Client: The target is the molybdopterin synthase sulfur carrier subunit from an Acidiferrobacteraceae bacterium.

Target sequence: MDLKIKLVGRLKEYWNDGSSVEVTEGATVLDVLKQLNIPDEEAGMVAINDESVPRKERGIVKVVPGDSMTILPMVHGG

Starting antibody Fv: VH: EVQLVESGGGLVQPGGSLRLSCAASGFTSRYSQYHWVRQAPGKGLEWVASILVYDGDTYYADSVKGRFTISADTSKNTAYLQMNSLRAEDTAVYYCARFDFETDIWYWGQGTLVTVSS VL: DIQMTQSPSSLSASVGDRVTITCRASQSIFSDLAWYQQKPGKAPKLLIYSASRLLSGVPSRFSGSRSGTDFTLTISSLQPEDFATYYCQQYYRAPYTFGQGTKVEIK

Predicted structure:
């Protein structure tokens, strides 16, 4: 299935092959991050259809056909 | 037209307190951070504190930890810096800055002067 | 903490000169680096973000580049209005450290 992807800022250094990616049906947010070669700790905020996905739910929340995912870079603390 | 306006600066004695405000207007981004950056007279820029509005996480420079608290009120598009136990070395112009995650652009206010002196 | 070593501390140049200012990060910051211009009594003005992206409305004589942890701001042909202090800032990891600044004086 095709997933629309928007990578923000430095995350484009991990993946820049277009505005969509083909993912396996039933993929979780965490599975998508792995496929994009984005470490979970480098993704600060992930939104599906403009709704934030809590970090602790990334391994549970699944993407569906027609979803749009935005990924913001992590703000690393001290 | 985007704008950040700081207020609340002034003269205060050592050990005193001040609360700075940063009123934001004209921003359409839903993902933002507020920052306070200070500049002592004749010195460079020093980051002070940050708040990630979307999850409420806060970060502080070691020089202000335990004395300063950053907060935000999203309903008012306003960030705050509560400054307690002020010291002479806290004397500076305090700038509010806003970082837009979606564009990587930094926006700055014009600053408010805080003077800590007897 | 990430140190930003900025050089030179000051320089004097003539109108039309090519000016180069450098910042070195003590560890990888990817491209999370901004360049600012600051004039006396004014807030910092963003010139370059994401290491090399020119902010809309900033003259094209300004450019930024990255090589690993080395970052460069270039003014290709210095103008009288470029007399200012310049700062780099990393925004990868708090504390968001600034370089110590470079004062550019016009001869």
């Amino acid at each position: 299935m095709d997933l629309k992807i928007k990578l923000v800022g430095r995350l484009k250094e991990y993946w820049n092959d277009g505005s969509s990616v083909e993912v396996t049906e039933g993929a979780t947010v965490l599975d998508v991050l792995k496929q994009l070669n984005i470490p979970d700790e480098e993704a600060g905020m992930v939104a599906i259809n403009d709704e934030s996905v809590p970090r602790k739910e990334r391994g549970i929340v699944k993407v569906v056909p027609g979803d749009s995912m935005t990924i913001l870079p992590m703000v690393h603390g001290g | 037209e985007v704008q950040l306006v700081e207020s609340g600066g002034g003269l205060v004695q050592p050990g005193g307190s001040l609360r700075l405000s940063c009123a934001a207007s004209g921003f359409t981004s839903r993902y933002s951070q507020y920052h306070w950056v200070r500049q002592a007279p004749g010195k460079g820029l020093e980051w002070v504190a940050s708040i990630l509005v979307y999850d409420g996480d806060t970060y502080y420079a070691d020089s202000v930890k335990g004395r300063f608290t950053i907060s935000a009120d999203t309903s008012k598009n306003t960030a705050y810096l509560q400054m307690n136990s002020l010291r002479a070395e806290d004397t500076a112009v305090y700038y509010c800055a806003r970082f837009d995650f979606e564009t990587d652009i930094w926006y700055w206010g014009q600053g408010t002067l805080v003077t800590v002196s007897s | 903490d990430i140190q930003m070593t900025q050089s030179p501390s000051s320089l004097s140049a003539s109108v039309g000169d090519r000016v180069t200012i450098t910042c070195r990060a003590s560890q990888s910051i990817f491209s999370d680096l901004a360049w600012y211009q600051q004039k006396p009594g004014k807030a910092p003005k963003l010139l370059i973000y994401s290491a090399s992206r020119l902010l809309s409305g900033v003259p094209s004589r300004f450019s930024g580049s990255r090589s690993g942890t080395d970052f460069t701001l270039t003014i290709s042909s210095l103008q009288p209005e470029d007399f200012a202090t310049y700062y780099c800032q990393q925004y990868y990891r708090a504390p968001y450290t600034f370089g110590q600044g470079t004062k550019v004086e016009i001869k």

All structures and outcomes here come from computational predictions judged at the interface, with nothing measured.

The first trial changes light alanine 94 to asparagine, numbering each chain sequentially. In CDR-L3, the alanine rests on target Gly77 and makes backbone hydrogen bonds with His76 and Gly78. What happens?

Consultant: Predicted affinity is about the same, so the starting design remains the baseline, the best so far. Asparagine bonds to the backbone of target His76 but gives up the Gly77 and Gly78 contacts, apparently an even trade.

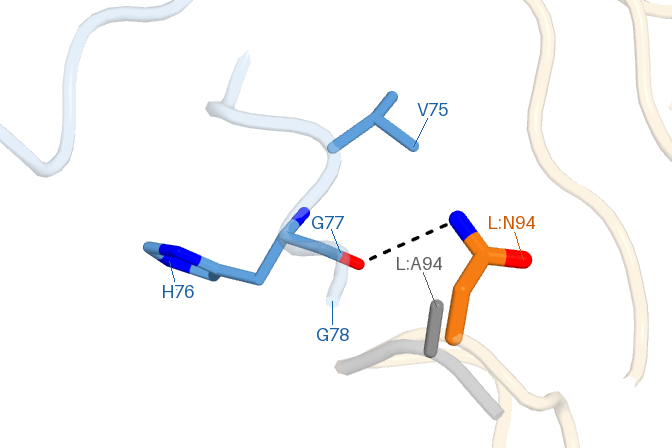
Light alanine 94 (gray) to asparagine (orange), with target Val75, His76, Gly77 and Gly78 in blue. These views use one predicted model apiece and draw its polar contacts as dashes; the text goes by what most predictions agree on, which may be fewer bonds.

Client: What about light tyrosine 92 to glutamine? This CDR-L3 tyrosine lies against target Arg10 and His76 and hydrogen-bonds to Glu42.

Consultant: The modelled interface deteriorates, and tyrosine stays. Glutamine cannot be placed reliably, so its contacts are unknown. It probably cannot replace a ring that offers both a broad packing surface and a hydroxyl.

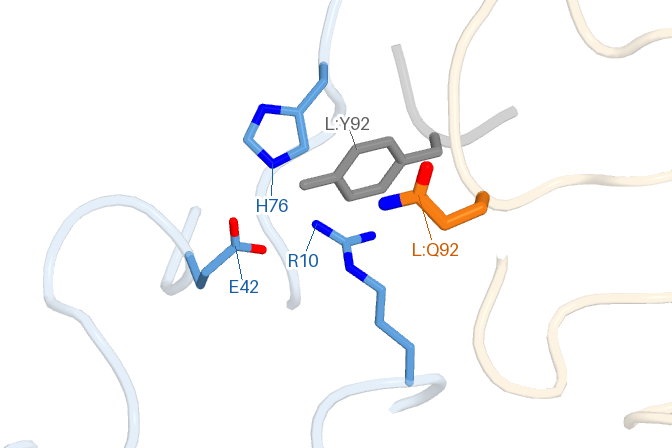
Light tyrosine 92 to glutamine, with target Arg10, Glu42 and His76.

Client: In CDR-L1, light Ser31 hydrogen-bonds to target Glu13. How does serine 31 to phenylalanine fare?

Consultant: Predicted affinity is lower, so the baseline keeps serine. There is no trustworthy structure for this variant, but phenylalanine has no hydroxyl, and a bulky nonpolar ring may be a poor neighbour for a carboxylate.

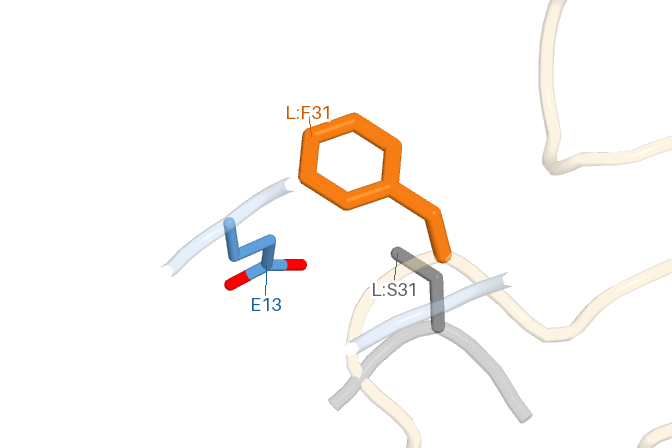
Light serine 31 to phenylalanine, with target Glu13.

Client: Next door is light phenylalanine 30 to methionine. The ring sits against target Arg10, Glu13 and Tyr14.

Consultant: The modelled interface improves greatly, and this becomes the baseline. Methionine touches the same helical residues, and its flexible chain may fit them better than a rigid ring.

Contacts also shift elsewhere. Heavy Tyr31 gains target Thr70, heavy Glu102 gains target Lys6, and heavy Tyr59 moves from target Gly77 to His76. Light Tyr92 loses its packing with that histidine, and light Ala94 its backbone bond to it. Some of the benefit may therefore come from the whole interface settling differently.

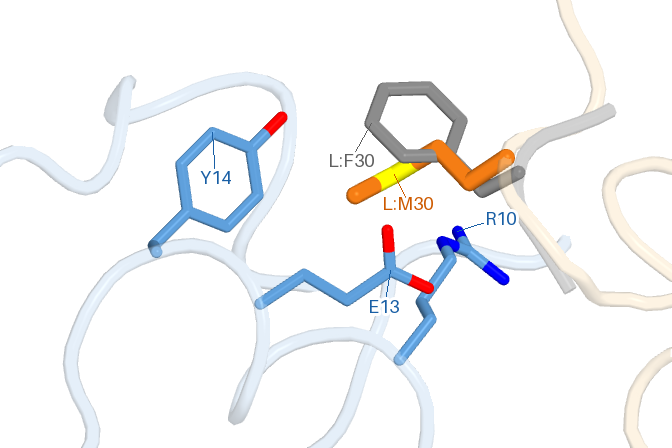
Light phenylalanine 30 to methionine, with target Arg10, Glu13 and Tyr14.

Client: And light aspartate 32 to histidine? The aspartate, also in CDR-L1, leans on target Arg10 and forms a salt bridge with it.

Consultant: That gives lower predicted affinity and is dropped. Histidine still touches target Arg10, but the salt bridge disappears. Light Met30 also loses target Arg10 and Tyr14, and heavy Glu102 loses target Lys6. The negative charge likely holds the arginine where neighbouring residues can pack around it.

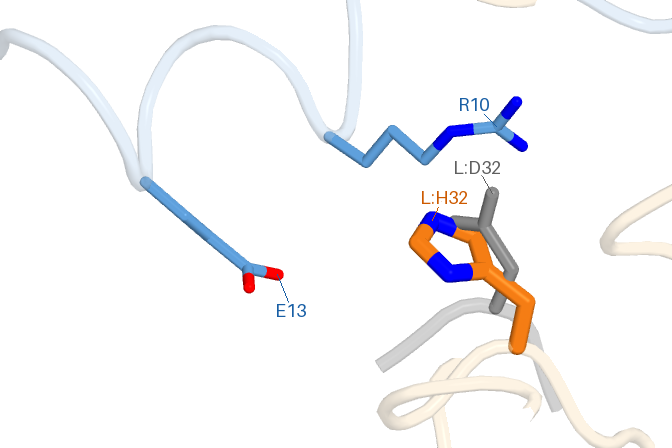
Light aspartate 32 to histidine, with target Arg10 and Glu13.

Client: Light Leu33, in the same loop, has no consistent contact with the target. What does leucine 33 to valine do?

Consultant: The modelled interface is essentially unchanged, and leucine stays. Valine makes no lasting contact either, which probably explains why swapping these hydrophobic residues matters little.

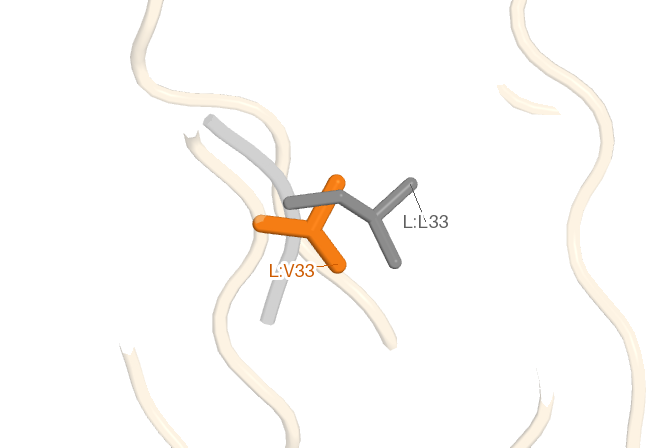
Light leucine 33 to valine, with no target residue near enough to show.

Client: Now light arginine 93 to threonine, in CDR-L3. The arginine forms a salt bridge with target Glu42, bonds to the backbone of Met74 and His76, and lies along Met74 through Gly77. It also sits near the like charge of target Arg10.

Consultant: Predicted affinity is far lower, so arginine is retained. The variant's pose is uncertain, but a short, neutral side chain is unlikely to span those partners. Their value seems to outweigh any repulsion from target Arg10.

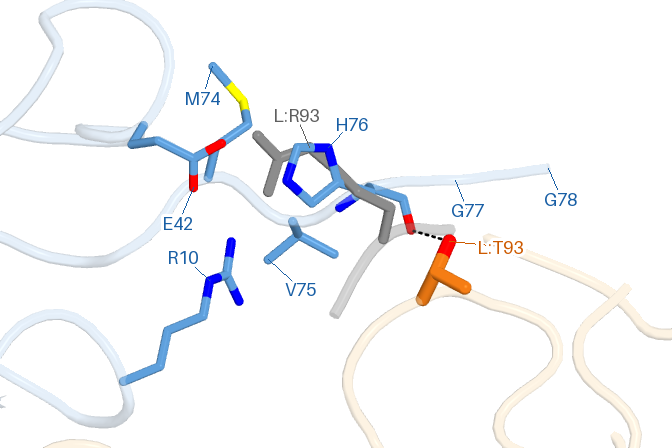
Light arginine 93 to threonine, with target Arg10, Glu42 and Met74 through Gly78.

Client: In CDR-H2, heavy Leu52 rests against target Val75. What follows from leucine 52 to glycine?

Consultant: Predicted affinity holds about level, and the baseline stands. Glycine has no stable target contact, and heavy Glu102 stops packing against target Lys6. The leucine's hydrophobic contact appears to contribute little.

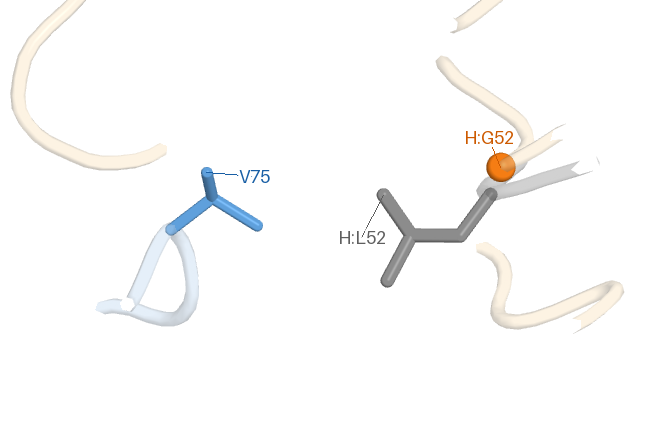
Heavy leucine 52 to glycine, with target Val75.

Client: How about heavy aspartate 104 to glutamate? This CDR-H3 aspartate only grazes target Gly9.

Consultant: The modelled interface improves, and the mutation joins light Met30 in the baseline. Glutamate settles against target Gly9, while heavy Phe101 loses a contact with target Val8. The extra methylene adds reach at the same charge, though closer packing may not be the whole reason.

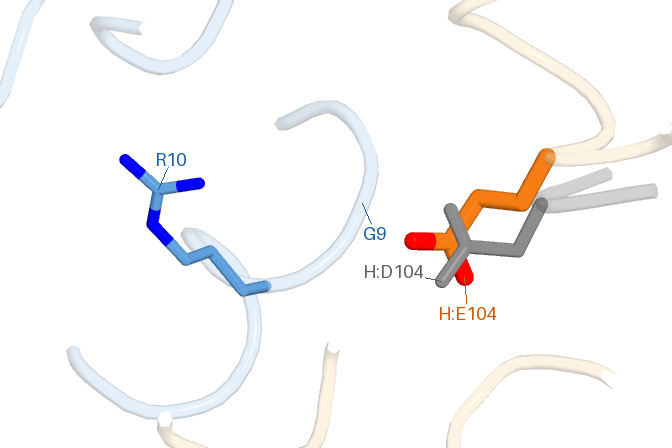
Heavy aspartate 104 to glutamate, with target Gly9 and Arg10.

Client: Heavy Arg30, in CDR-H1, makes a salt bridge with target Asp50. What about arginine 30 to lysine?

Consultant: There is no real change in predicted affinity, so arginine remains. Lysine preserves the bridge, and heavy Leu52 picks up packing against target Val75. Either positive side chain seems to serve.

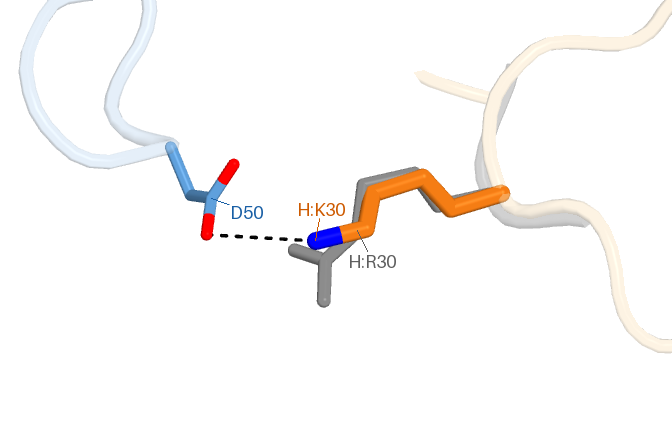
Heavy arginine 30 to lysine, with target Asp50.

Client: In that loop too, a trial changes heavy glutamine 33 to glutamate. The glutamine just brushes target Val75.

Consultant: The modelled interface deteriorates, and the mutation is set aside. Glutamate's contact is equally faint, but light Ser31 loses its hydrogen bond to target Glu13, and the light framework residue Arg66 loses its salt bridge to it. A charge near nonpolar valine may be costly, although local contacts do not explain those distant losses.

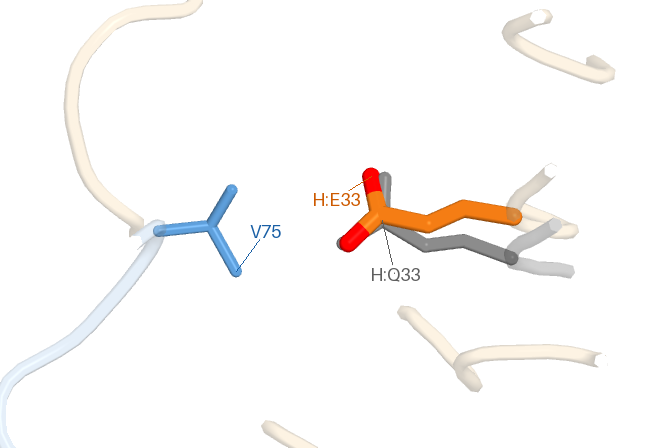
Heavy glutamine 33 to glutamate, with target Val75.

Client: Light leucine 33 to valine comes up again, now on the baseline carrying heavy Glu104. The leucine still has no regular partner on the target.

Consultant: Once more predicted affinity hardly moves, and leucine is kept. Valine likewise stays out of steady contact.

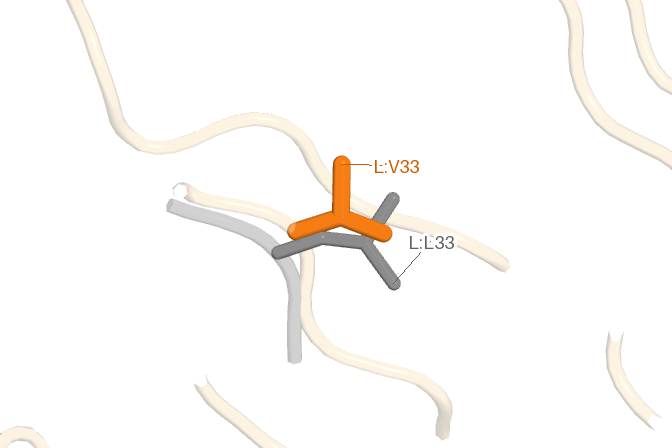
Light leucine 33 to valine, with no target residue within drawing distance.

Client: What of light arginine 93 to serine? Here the arginine, still near target Arg10, pairs with Glu42, bonds to the Met74 backbone and touches Met74, Val75 and Gly77.

Consultant: The modelled interface deteriorates sharply, so arginine stays. Serine touches only target His76. Heavy Tyr59 loses that histidine, heavy Phe101 trades target Val75 for Val8, and light Tyr92 loses its backbone bond to target Arg10. New contacts from heavy Leu52 to target Val75 and from the light Ser31 backbone to target Glu13 do not compensate. Together with threonine, this suggests the position needs length and positive charge.

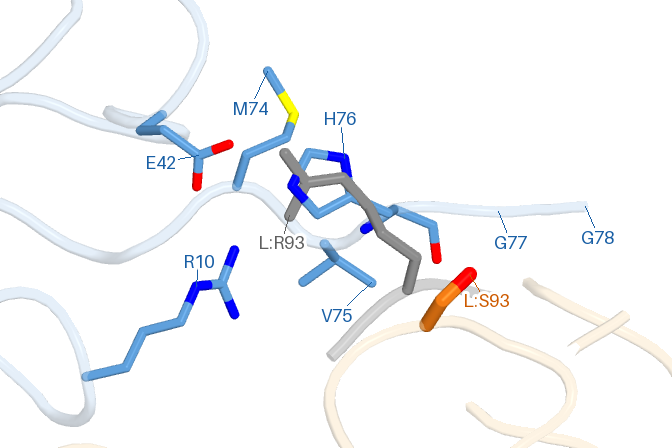
Light arginine 93 to serine, with target Arg10, Glu42 and Met74 through Gly78.

Client: And heavy leucine 52 to valine? In this baseline the leucine only skims target Val75.

Consultant: Predicted affinity is lower, and leucine remains. Yet valine does pack against target Val75. Heavy Tyr59 exchanges target His76 for Gly77 and a bond to the Val75 backbone, while light Ser31 gains a backbone bond to target Glu13. Light Tyr92 loses its backbone bond to target Arg10, and light Arg93 is no longer near that residue.

These mixed changes give no clear explanation. Since glycine is tolerated, valine's branching close to the backbone may be the difficulty.

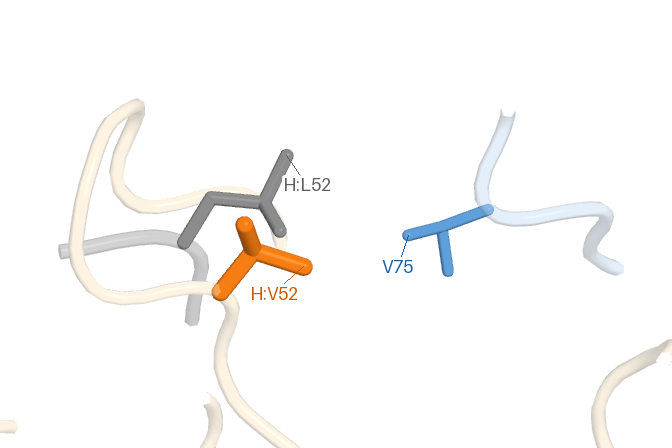
Heavy leucine 52 to valine, with target Val75.

Client: Heavy Glu104 lies against target Gly9. What does glutamate 104 to asparagine bring?

Consultant: The modelled interface is comparable, so glutamate carries on. Asparagine scarcely reaches target Gly9, much like the original aspartate. Neither close packing nor negative charge therefore seems essential, and the contacts leave glutamate's advantage over aspartate unexplained.

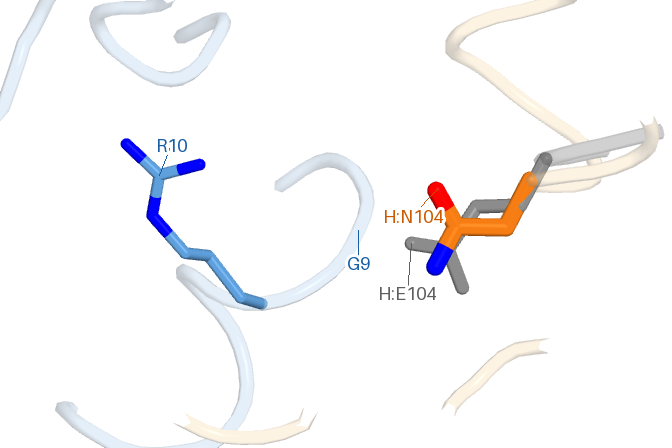
Heavy glutamate 104 to asparagine, with target Gly9 and Arg10.

Client: Back at heavy Gln33, with its glancing contact on target Val75, how does glutamine 33 to methionine do?

Consultant: It lowers predicted affinity and is not adopted. Both the methionine and heavy Leu52 now press against target Val75, but light Arg93 loses its packing with target Val75 and Gly77. The new contacts may displace more useful ones. With glutamate also disfavoured, a neutral polar side chain seems to suit this spot.

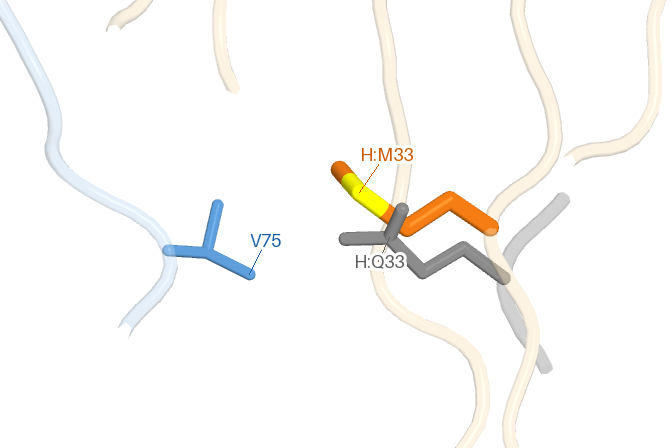
Heavy glutamine 33 to methionine, with target Val75.

Client: What about light alanine 94 to serine? The alanine now shares a backbone hydrogen bond with target Val75.

Consultant: Predicted affinity is higher, and serine enters the baseline. It keeps that bond and adds hydrogen bonding to the backbone of target Gly77, through both its own backbone and its side chain. A small hydroxyl may fit this tail better than asparagine's larger amide, although that trial uses an earlier baseline.

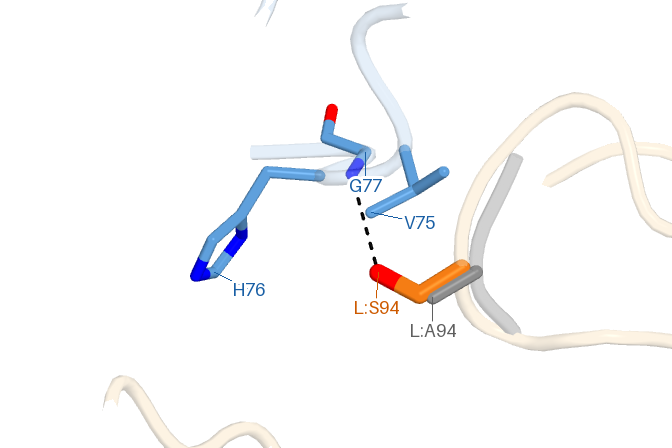
Light alanine 94 to serine, with target Val75, His76 and Gly77.

Client: Which design is best overall?

Consultant: The one combining light phenylalanine 30 to methionine, heavy aspartate 104 to glutamate and light alanine 94 to serine. Its predicted affinity is far higher than the starting design's, and its interface is modelled with moderate confidence.

Final sequence: VH: EVQLVESGGGLVQPGGSLRLSCAASGFTSRYSQYHWVRQAPGKGLEWVASILVYDGDTYYADSVKGRFTISADTSKNTAYLQMNSLRAEDTAVYYCARFDFETEIWYWGQGTLVTVSS VL: DIQMTQSPSSLSASVGDRVTITCRASQSIMSDLAWYQQKPGKAPKLLIYSASRLLSGVPSRFSGSRSGTDFTLTISSLQPEDFATYYCQQYYRSPYTFGQGTKVEIK

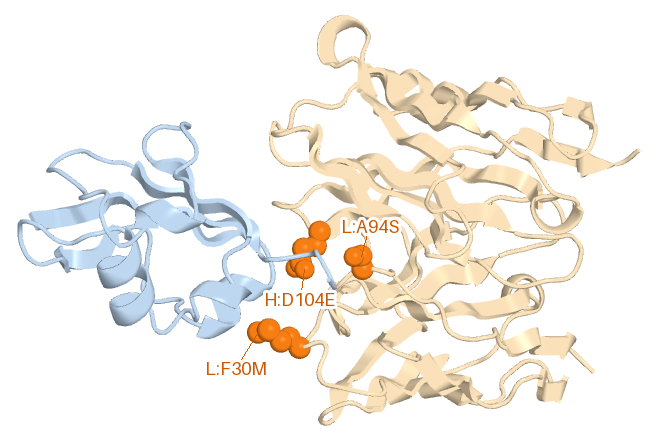
The whole final complex, with the target pale blue, the binder pale orange and side chains that differ from the start as orange spheres.

Client: So what does this target want from a binder?

Consultant: Around target Arg10, Glu13 and Tyr14, the predictions favor flexible, hydrophobic methionine at light 30, small polar serine at light 31 and a negative charge at light 32. They also favor tyrosine at light 92, which links target Arg10 and Glu42.

Along the target's tail, Met74 through Gly77, they favor long, positive arginine at light 93, which also pairs with target Glu42, and a small hydrogen-bonding serine at light 94. Near target Gly9, heavy 104 does better with glutamate than aspartate, and about equally well with asparagine. Heavy 30 can offer arginine or lysine to target Asp50.

In the final model, heavy Tyr31, Tyr54 and Phe101 cover the target's hydrophobic patch of Met45, Leu72, Pro73 and Val75. Heavy Glu102 pairs with target Lys6, and light Arg66 with target Glu13. No trial tests those binder positions.

Above all, the predictions argue against short, neutral residues at light 93. They also disfavor a bulky ring at light 31, losing the charge at light 32 or the tyrosine at light 92, and glutamate at heavy 33. Extra packing is not enough by itself: methionine at heavy 33 and valine at heavy 52 both sit more snugly against target Val75, yet both lower predicted affinity.